The target is an RNA polymerase sigma-70 region 4 domain-containing protein from an unclassified Synechococcus.

Target sequence: MASLGEPAHACAEDEQLDWLKSVLHQLEGMTGMVLQAHLIEGQSLKDLAQAMNCSRSSLRRHLHEGLSTLREWARRDGLIHVQTR

Starting binder: RRNRRRRQRQKLLAILRLIILGEQVKDDEALEELVNAIFIIFVDDDDEDEEEEEEDLDKFVDYYAEENGYSDEIARRLKRRVKRRIRRRRRQ

The predicted pose of the binder on its target:
């Protein structure tokens, strides 16, 4: 008798996307606004730089900060496992 | 309805790969997935100044490699591939 197989990657991907959409709205300040506009609304860095009156380098720093925070949250929520010897 | 949903999904998947895949870089295929994800997230498809763009991405790769414990070799390969992808953008 076969188990259900392992389509876990597809189910996990949908759950990961749901998690991501949820936590993106929890990011605060300028970093939160940049990630939501860029990742959810799809605005280019060029358009965002004009709209927010800042440089694209500044936006990339926000993307980096947001990614760092999201990775910390992913560890706490069990999406990644880093503490293995 | 058009390509918005597809572009949104593409960007969301790219950032997920940077969050999750970065700890599992074991081969060229995984490295290329990271390069693609970095390009999707950090690089516009317009005529930005390549020098400034490349400097920004070098800084990001340095931090990303440190967070994930990458060797200097992997970090240099990642930087090189990102720069190559940026320069290739203008030919297509």

All structures and binding effects described here are computed, not measured.

## Variant 1

What does I20L/E48Q/N68D do to the starting binder?

Result: The variant is computed to be strongly unfavorable. In helix 1, L20 moves from target Q16 to L79 and I80. In the loop, Q48 loses the salt bridges to target R56 and R60, while in helix 3, D68 turns a hydrogen bond with target R71 into a salt bridge. No single mutation can be blamed, and the starting binder remains the working design.

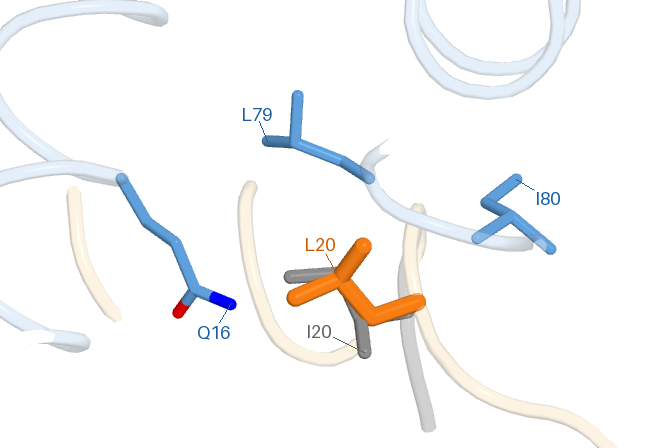
I20L with target Q16, L79 and I80, showing the old side chain in gray, the new one in orange and target residues in blue. Throughout, dashed lines are the polar contacts of just the one model drawn; some don't hold up in repeat predictions, and the text doesn't count them.

## Variant 2

How does K11N/N36Q compare with the working design?

Result: The pair is computed to be neutral and is not kept. In helix 1, K11 only grazes the target, whereas N11 rests against target L39 and hydrogen-bonds to its backbone. Position 36 in helix 2 makes no lasting contact either way. An added hydrogen bond need not improve predicted binding.

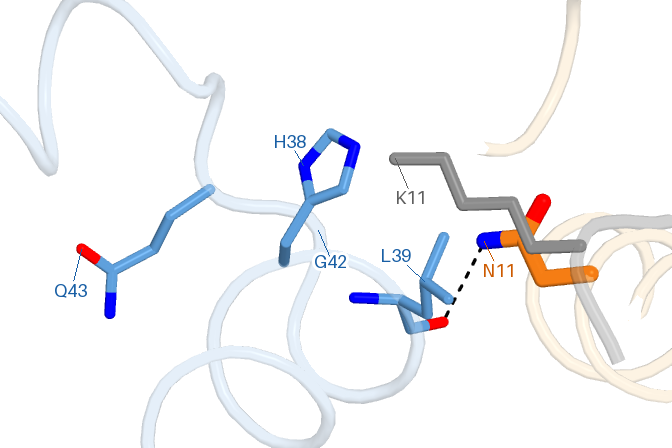
K11N beside target H38, L39, G42 and Q43.

## Variant 3

What follows from L16W/E48Q?

Result: The computed effect is neutral, so the working design stands. In helix 1, W16 retains target Q16, W19 and L20, trades L17 for L79, and adds a hydrogen bond to Q16. Binder Q48 again loses both salt bridges. Unless tryptophan compensates, those bridges seem dispensable, which points toward I20L or N68D in variant 1.

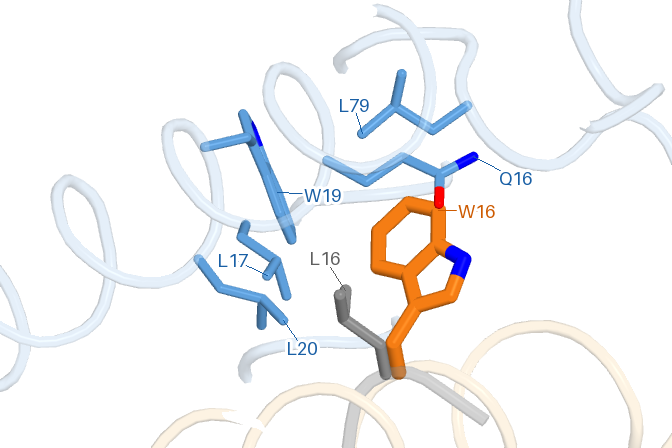
L16W among target Q16, L17, W19, L20 and L79.

## Variant 4

How does the binder respond to R9A/I15E/E52Q?

Result: This set is computed to be neutral and is left behind. In helix 1, A9 gives up the salt bridge to target D14, and E15 still lies against target L20 and L39 while exchanging L67 for L70. In helix 3, Q52 loses the hydrogen bond to target S57. New hydrogen bonds from binder Q8 and K11 to the target backbone may offset these losses.

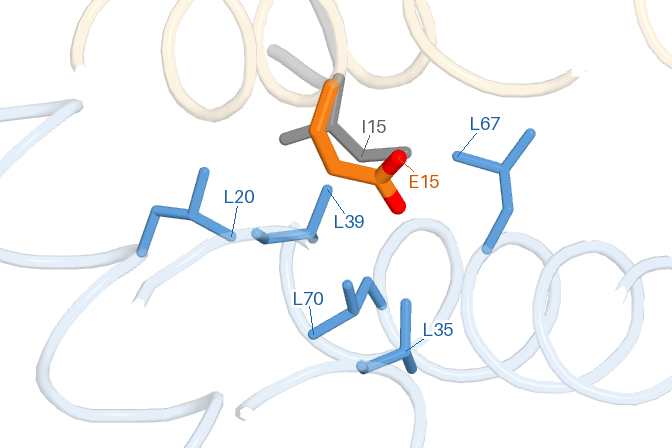
I15E with target L20, L35, L39, L67 and L70.

## Variant 5

What is the effect of E48V/Y64N?

Result: These mutations are computed to be strongly unfavorable. Loop residue V48 cannot form the salt bridges to target R56 and R60, and N64 in helix 3 loses the tyrosine's contact with target L67. Since variant 3 tolerates losing the same bridges, removal of the aromatic ring is the likelier cause, though valine may carry its own cost.

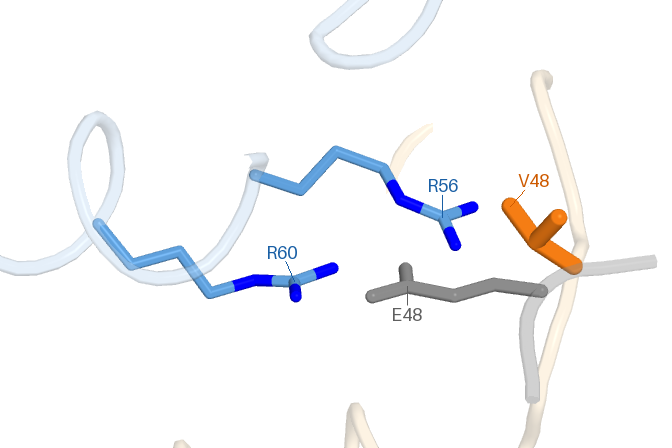
E48V with target R56 and R60.

## Variant 6

What happens with K11E/L18R/I19M, all in helix 1?

Result: The combination is computed to be unfavorable. Neither E11 nor R18 holds a target contact, whereas L18 lay against target L67. M19 only brushes target R71, where I19 nestled against L67, L70 and R71. The binder also shifts on the target, plausibly because its fit to this nonpolar patch is disturbed.

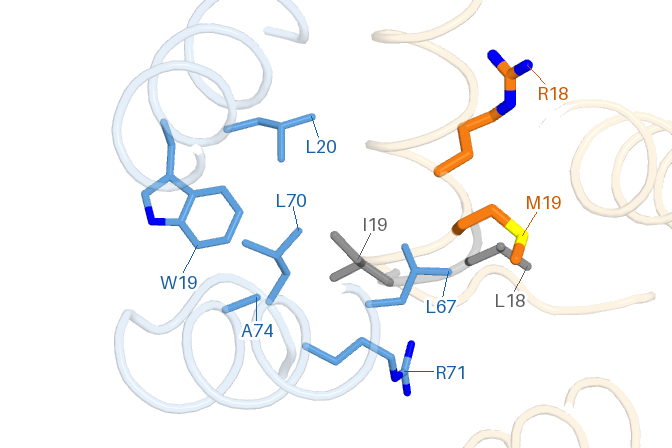
I19M and L18R with target W19, L20, L67, L70, R71 and A74.

## Variant 7

How does E23Q/F42L/E67D fare?

Result: It is computed to be favorable, and all three mutations enter the working design. In helix 1, Q23 exchanges salt bridges to target R71 and R75 for contact with I80. In helix 2, L42 preserves the phenylalanine's contacts with target R60 and L63, including a backbone hydrogen bond to R60. In helix 3, D67 keeps the bridge to target R71. The smaller leucine or the uncharged glutamine may fit better, but their contributions cannot be separated.

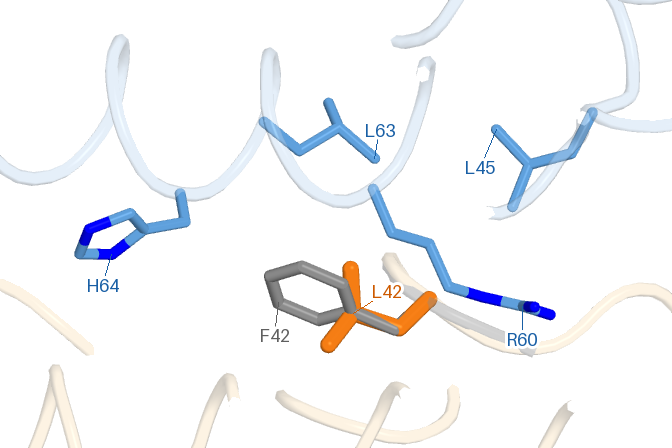
F42L beside target L45, R60, L63 and H64.

## Variant 8

What does R17Y/L42S/V43G do to the updated working design?

Result: The change is computed to be unfavorable. Y17 in helix 1 loses a salt bridge to target E13. Binder S42 keeps its backbone hydrogen bond to target R60 but no longer fills the space against R60 and L63. Glycine at 43 may also loosen the loop, where binder D44 loses a hydrogen bond to target L45.

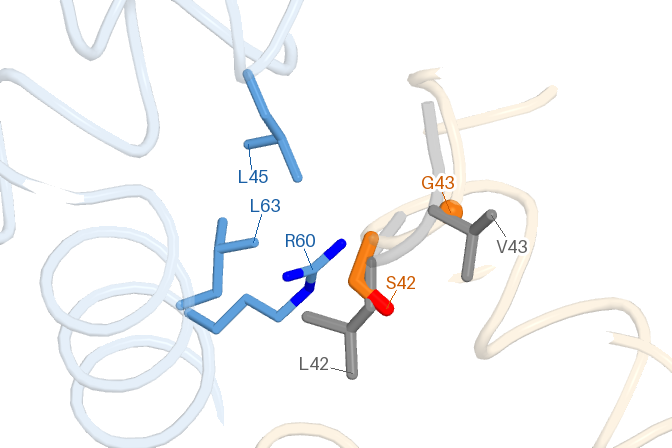
L42S and V43G with target L45, R60 and L63.

## Variant 9

What comes of L42K/E52D/F60Y?

Result: Together they are computed to be strongly unfavorable. Binder K42 hydrogen-bonds to target R60 but gives up leucine's nonpolar contacts and brings a positive charge near that arginine. In helix 3, Y60 keeps target H64 and loses L67, while position 52 stays marginal. Reduced hydrophobic contact at 42 and 60 is a plausible explanation.

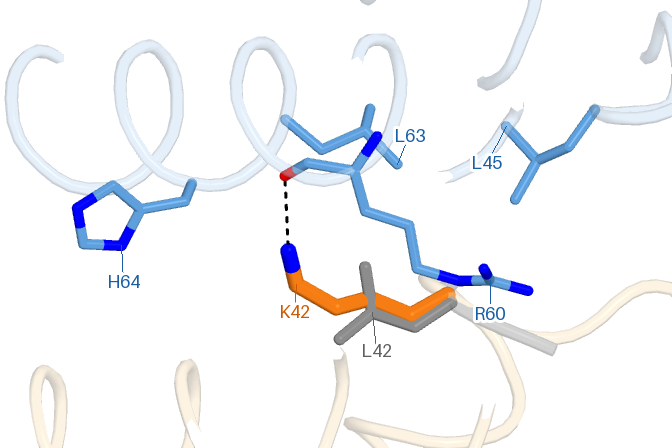
L42K with target L45, R60, L63 and H64.

## Variant 10

How does Q8R/I15M affect predicted binding?

Result: The pair is computed to be neutral and is not carried forward. In helix 1, R8 keeps the hydrogen bond to the backbone of target I40, though it no longer leans on that residue. M15 meets target L20, L39 and L67 just as isoleucine does, suggesting that this site accepts different shapes.

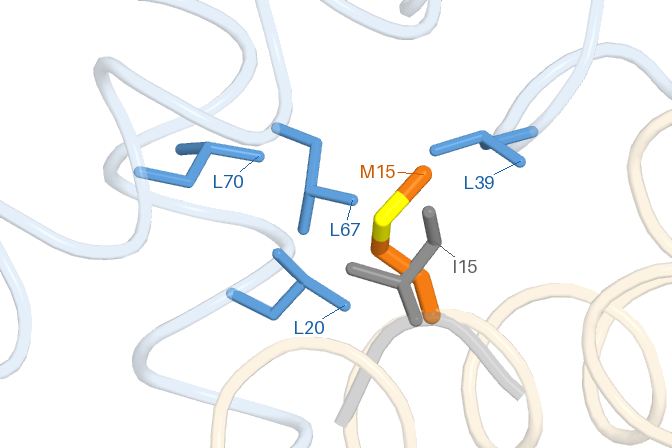
I15M among target L20, L39, L67 and L70.

## Variant 11

What does I41V/L42I/E48Y change?

Result: The computed effect is strongly unfavorable. In helix 2, V41 loses the backbone hydrogen bond to target H38, although I42 keeps leucine's contacts. In the loop, Y48 forfeits the bridges to target R56 and R60. Altered side chains at the helix end may displace the backbone, but the contacts do not clearly account for so large an effect.

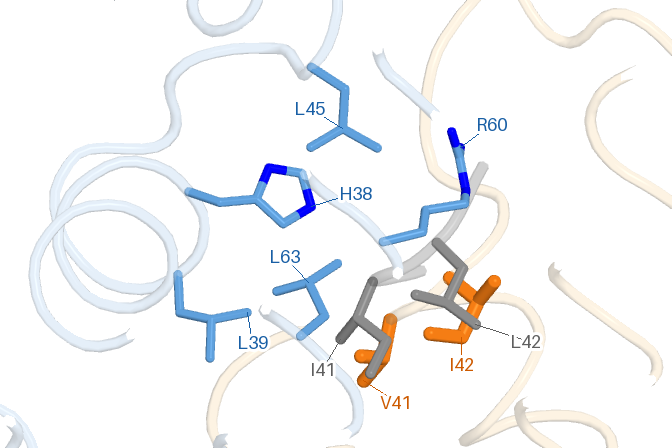
L42I and I41V with target H38, L39, L45, R60 and L63.

## Variant 12

Where does L18N/D47E leave the binder?

Result: This variant is computed to be strongly unfavorable. Polar N18 lets go of target L67, while loop residue E47 gains salt bridges to target R56 and R60. The binder shifts, and its L12 leaves target L20 and K21. Variant 6 also combines a polar residue at 18 with a shift, so leucine there may help seat helix 1.

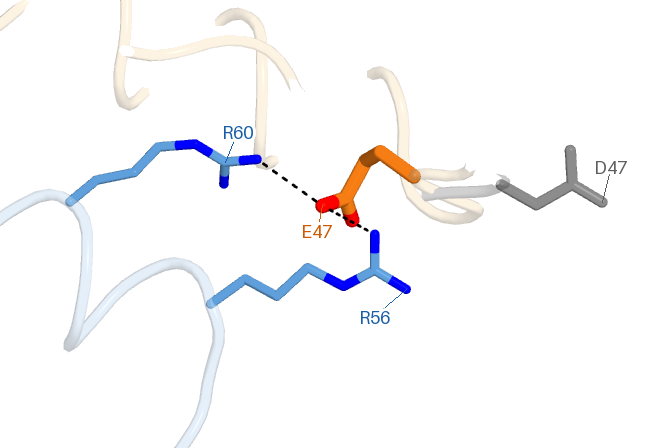
D47E with target R56 and R60, the old binder superimposed on the new pose.

## Variant 13

What is the outcome of L13I/F60M?

Result: The two mutations are computed to be strongly unfavorable. In helix 1, I13 retains target E13 and L17. Binder M60, however, leaves target H64 and L67 for R60, and binder I19 and Y64 also lose target L67. This suggests that the phenylalanine ring organizes a hydrophobic cluster that flexible methionine cannot maintain.

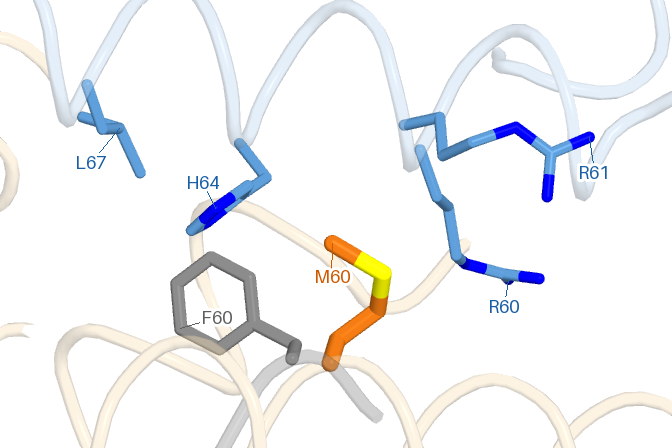
F60M with target R60, R61, H64 and L67.

## Variant 14

How does F60Y/Y63T in helix 3 perform?

Result: It is computed to be strongly unfavorable. Both new residues still touch target H64, but binder positions 18, 60 and 64 all lose target L67. F60Y also loses that leucine in variant 9, so tyrosine's hydroxyl may suit this nonpolar site poorly, although neither variant tests it alone.

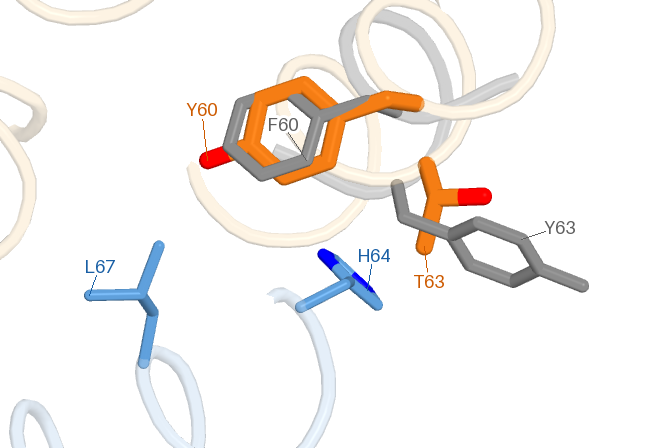
F60Y and Y63T beside target H64 and L67.

## Variant 15

What happens when I20L/N68W is introduced?

Result: The pair is computed to be strongly unfavorable. Binder L20 adds target L79 to its contacts, and W68 settles against target R71 and I80. Meanwhile, binder L18 and I19 lose target L67, so the new contacts may come at the expense of the existing fit. I20L also appears in variant 1, but position 68 changes both times, leaving the cause open.

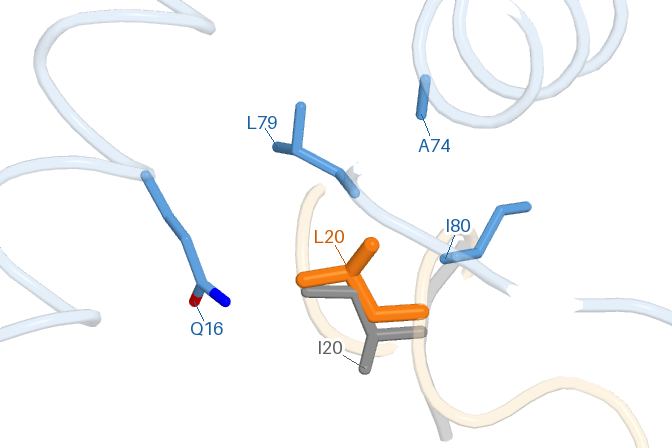
I20L with target Q16, A74, L79 and I80.

## Variant 16

What effect does A30V/D49P have?

Result: These mutations are computed to be favorable, and both join the working design. Neither V30 in helix 2 nor P49 in the loop holds a target contact, nor did the residues they replace. Binder E50, however, takes over from E48 in bridging to target R56 and R60. Proline may restrain the loop in a useful shape, or valine may steady the fold; direct contacts do not explain the gain.

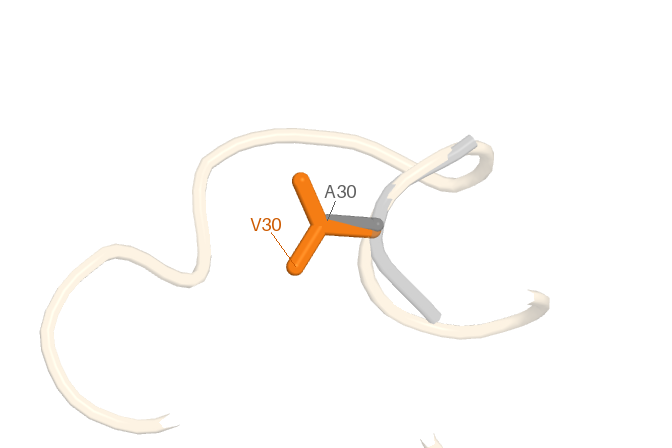
A30V, with no target residue near enough to be drawn.

## Variant 17

How does Q8Y/L13F/E53Q compare with this working design?

Result: The set is computed to be unfavorable. Binder Y8 still touches target I40 but loses the hydrogen bond to its backbone, and F13 keeps target L17 but loses E13. Position 53 in helix 3 stays marginal. Binder R9 also loses its bridges to target E13 and D14, so the two bulky rings may unsettle this end of helix 1.

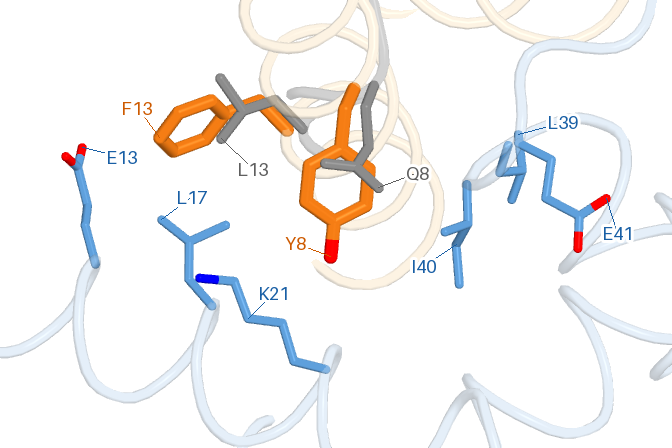
Q8Y and L13F with target E13, L17, K21, L39, I40 and E41.

## Variant 18

What results from Q23K/L57N?

Result: The computed effect is unfavorable. Binder K23 loses target I80 and places a positive charge near target R75, where repulsion is likely. In helix 3, N57 gains a hydrogen bond to target R60, but binder L42 loses its own bond to that residue and its contact with target L63. Either mutation could be responsible.

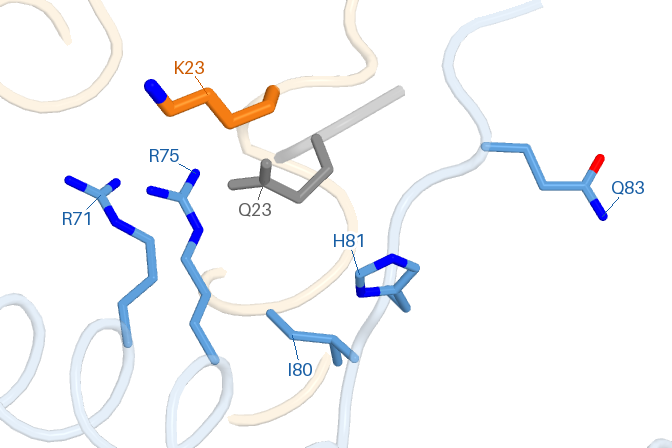
Q23K with target R71, R75, I80, H81 and Q83.

## Variant 19

How does the binder fare with I15M/Y63G?

Result: The variant is computed to be neutral and is not adopted. Binder M15 keeps target L20, L39 and L67 and adds L70, while G63 nearly loses touch with target H64. Since I15M is also part of neutral variant 10, the ring at 63 probably contributes little.

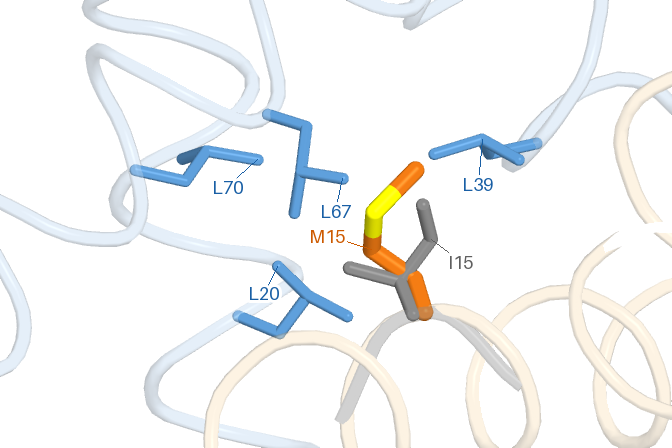
I15M beside target L20, L39, L67 and L70.

## The final design

The best design is variant 16, which carries E23Q/A30V/F42L/D49P/E67D and is computed to be strongly favorable relative to the start, with a confidently predicted interface.

Final sequence: RRNRRRRQRQKLLAILRLIILGQQVKDDEVLEELVNAIFIILVDDDDEPEEEEEEDLDKFVDYYAEDNGYSDEIARRLKRRVKRRIRRRRRQ

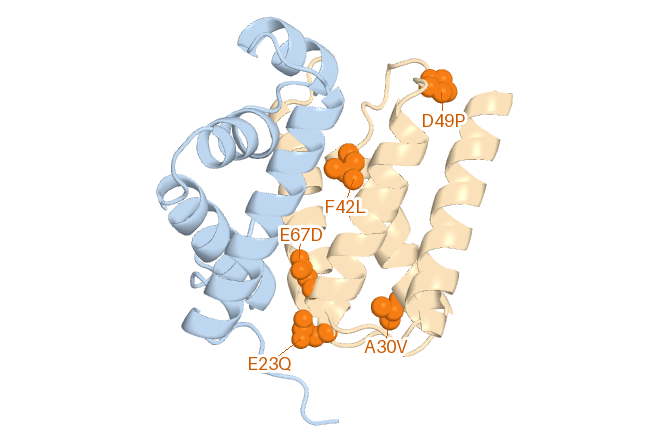
The whole final complex, with the target in pale blue, the binder in pale orange and side chains that differ from the start as orange spheres.

## What this target wants

The predictions favor hydrophobic coverage of target L67 by binder L18, I19, F60 and Y64, with phenylalanine apparently preferred at 60. Binder L12, L13, I15 and L16 extend this surface over target L17, L20 and L39. In helix 2, they favor nonpolar L42 against target R60 and L63, alongside the backbone hydrogen bond from I41 to target H38.

Around this core, the predictions favor acidic residues at binder 47, 50 and 56 facing target R56 and R60, with proline at 49 and valine at 30 as a pair. The best design also has hydrogen bonds from Q8 and D44 to the target backbone, an uncharged Q23 beside target I80, and small polar residues at 67 and 68 near target R71. Binder positions 15, 16 and 63 appear more tolerant of change.

The predictions argue against polar replacements at binder 18, 42 or 64, tyrosine or methionine at 60, a positive charge at 23, and I20L combined with changes at 68. Each of these lessons is an inference from mutations made in combination.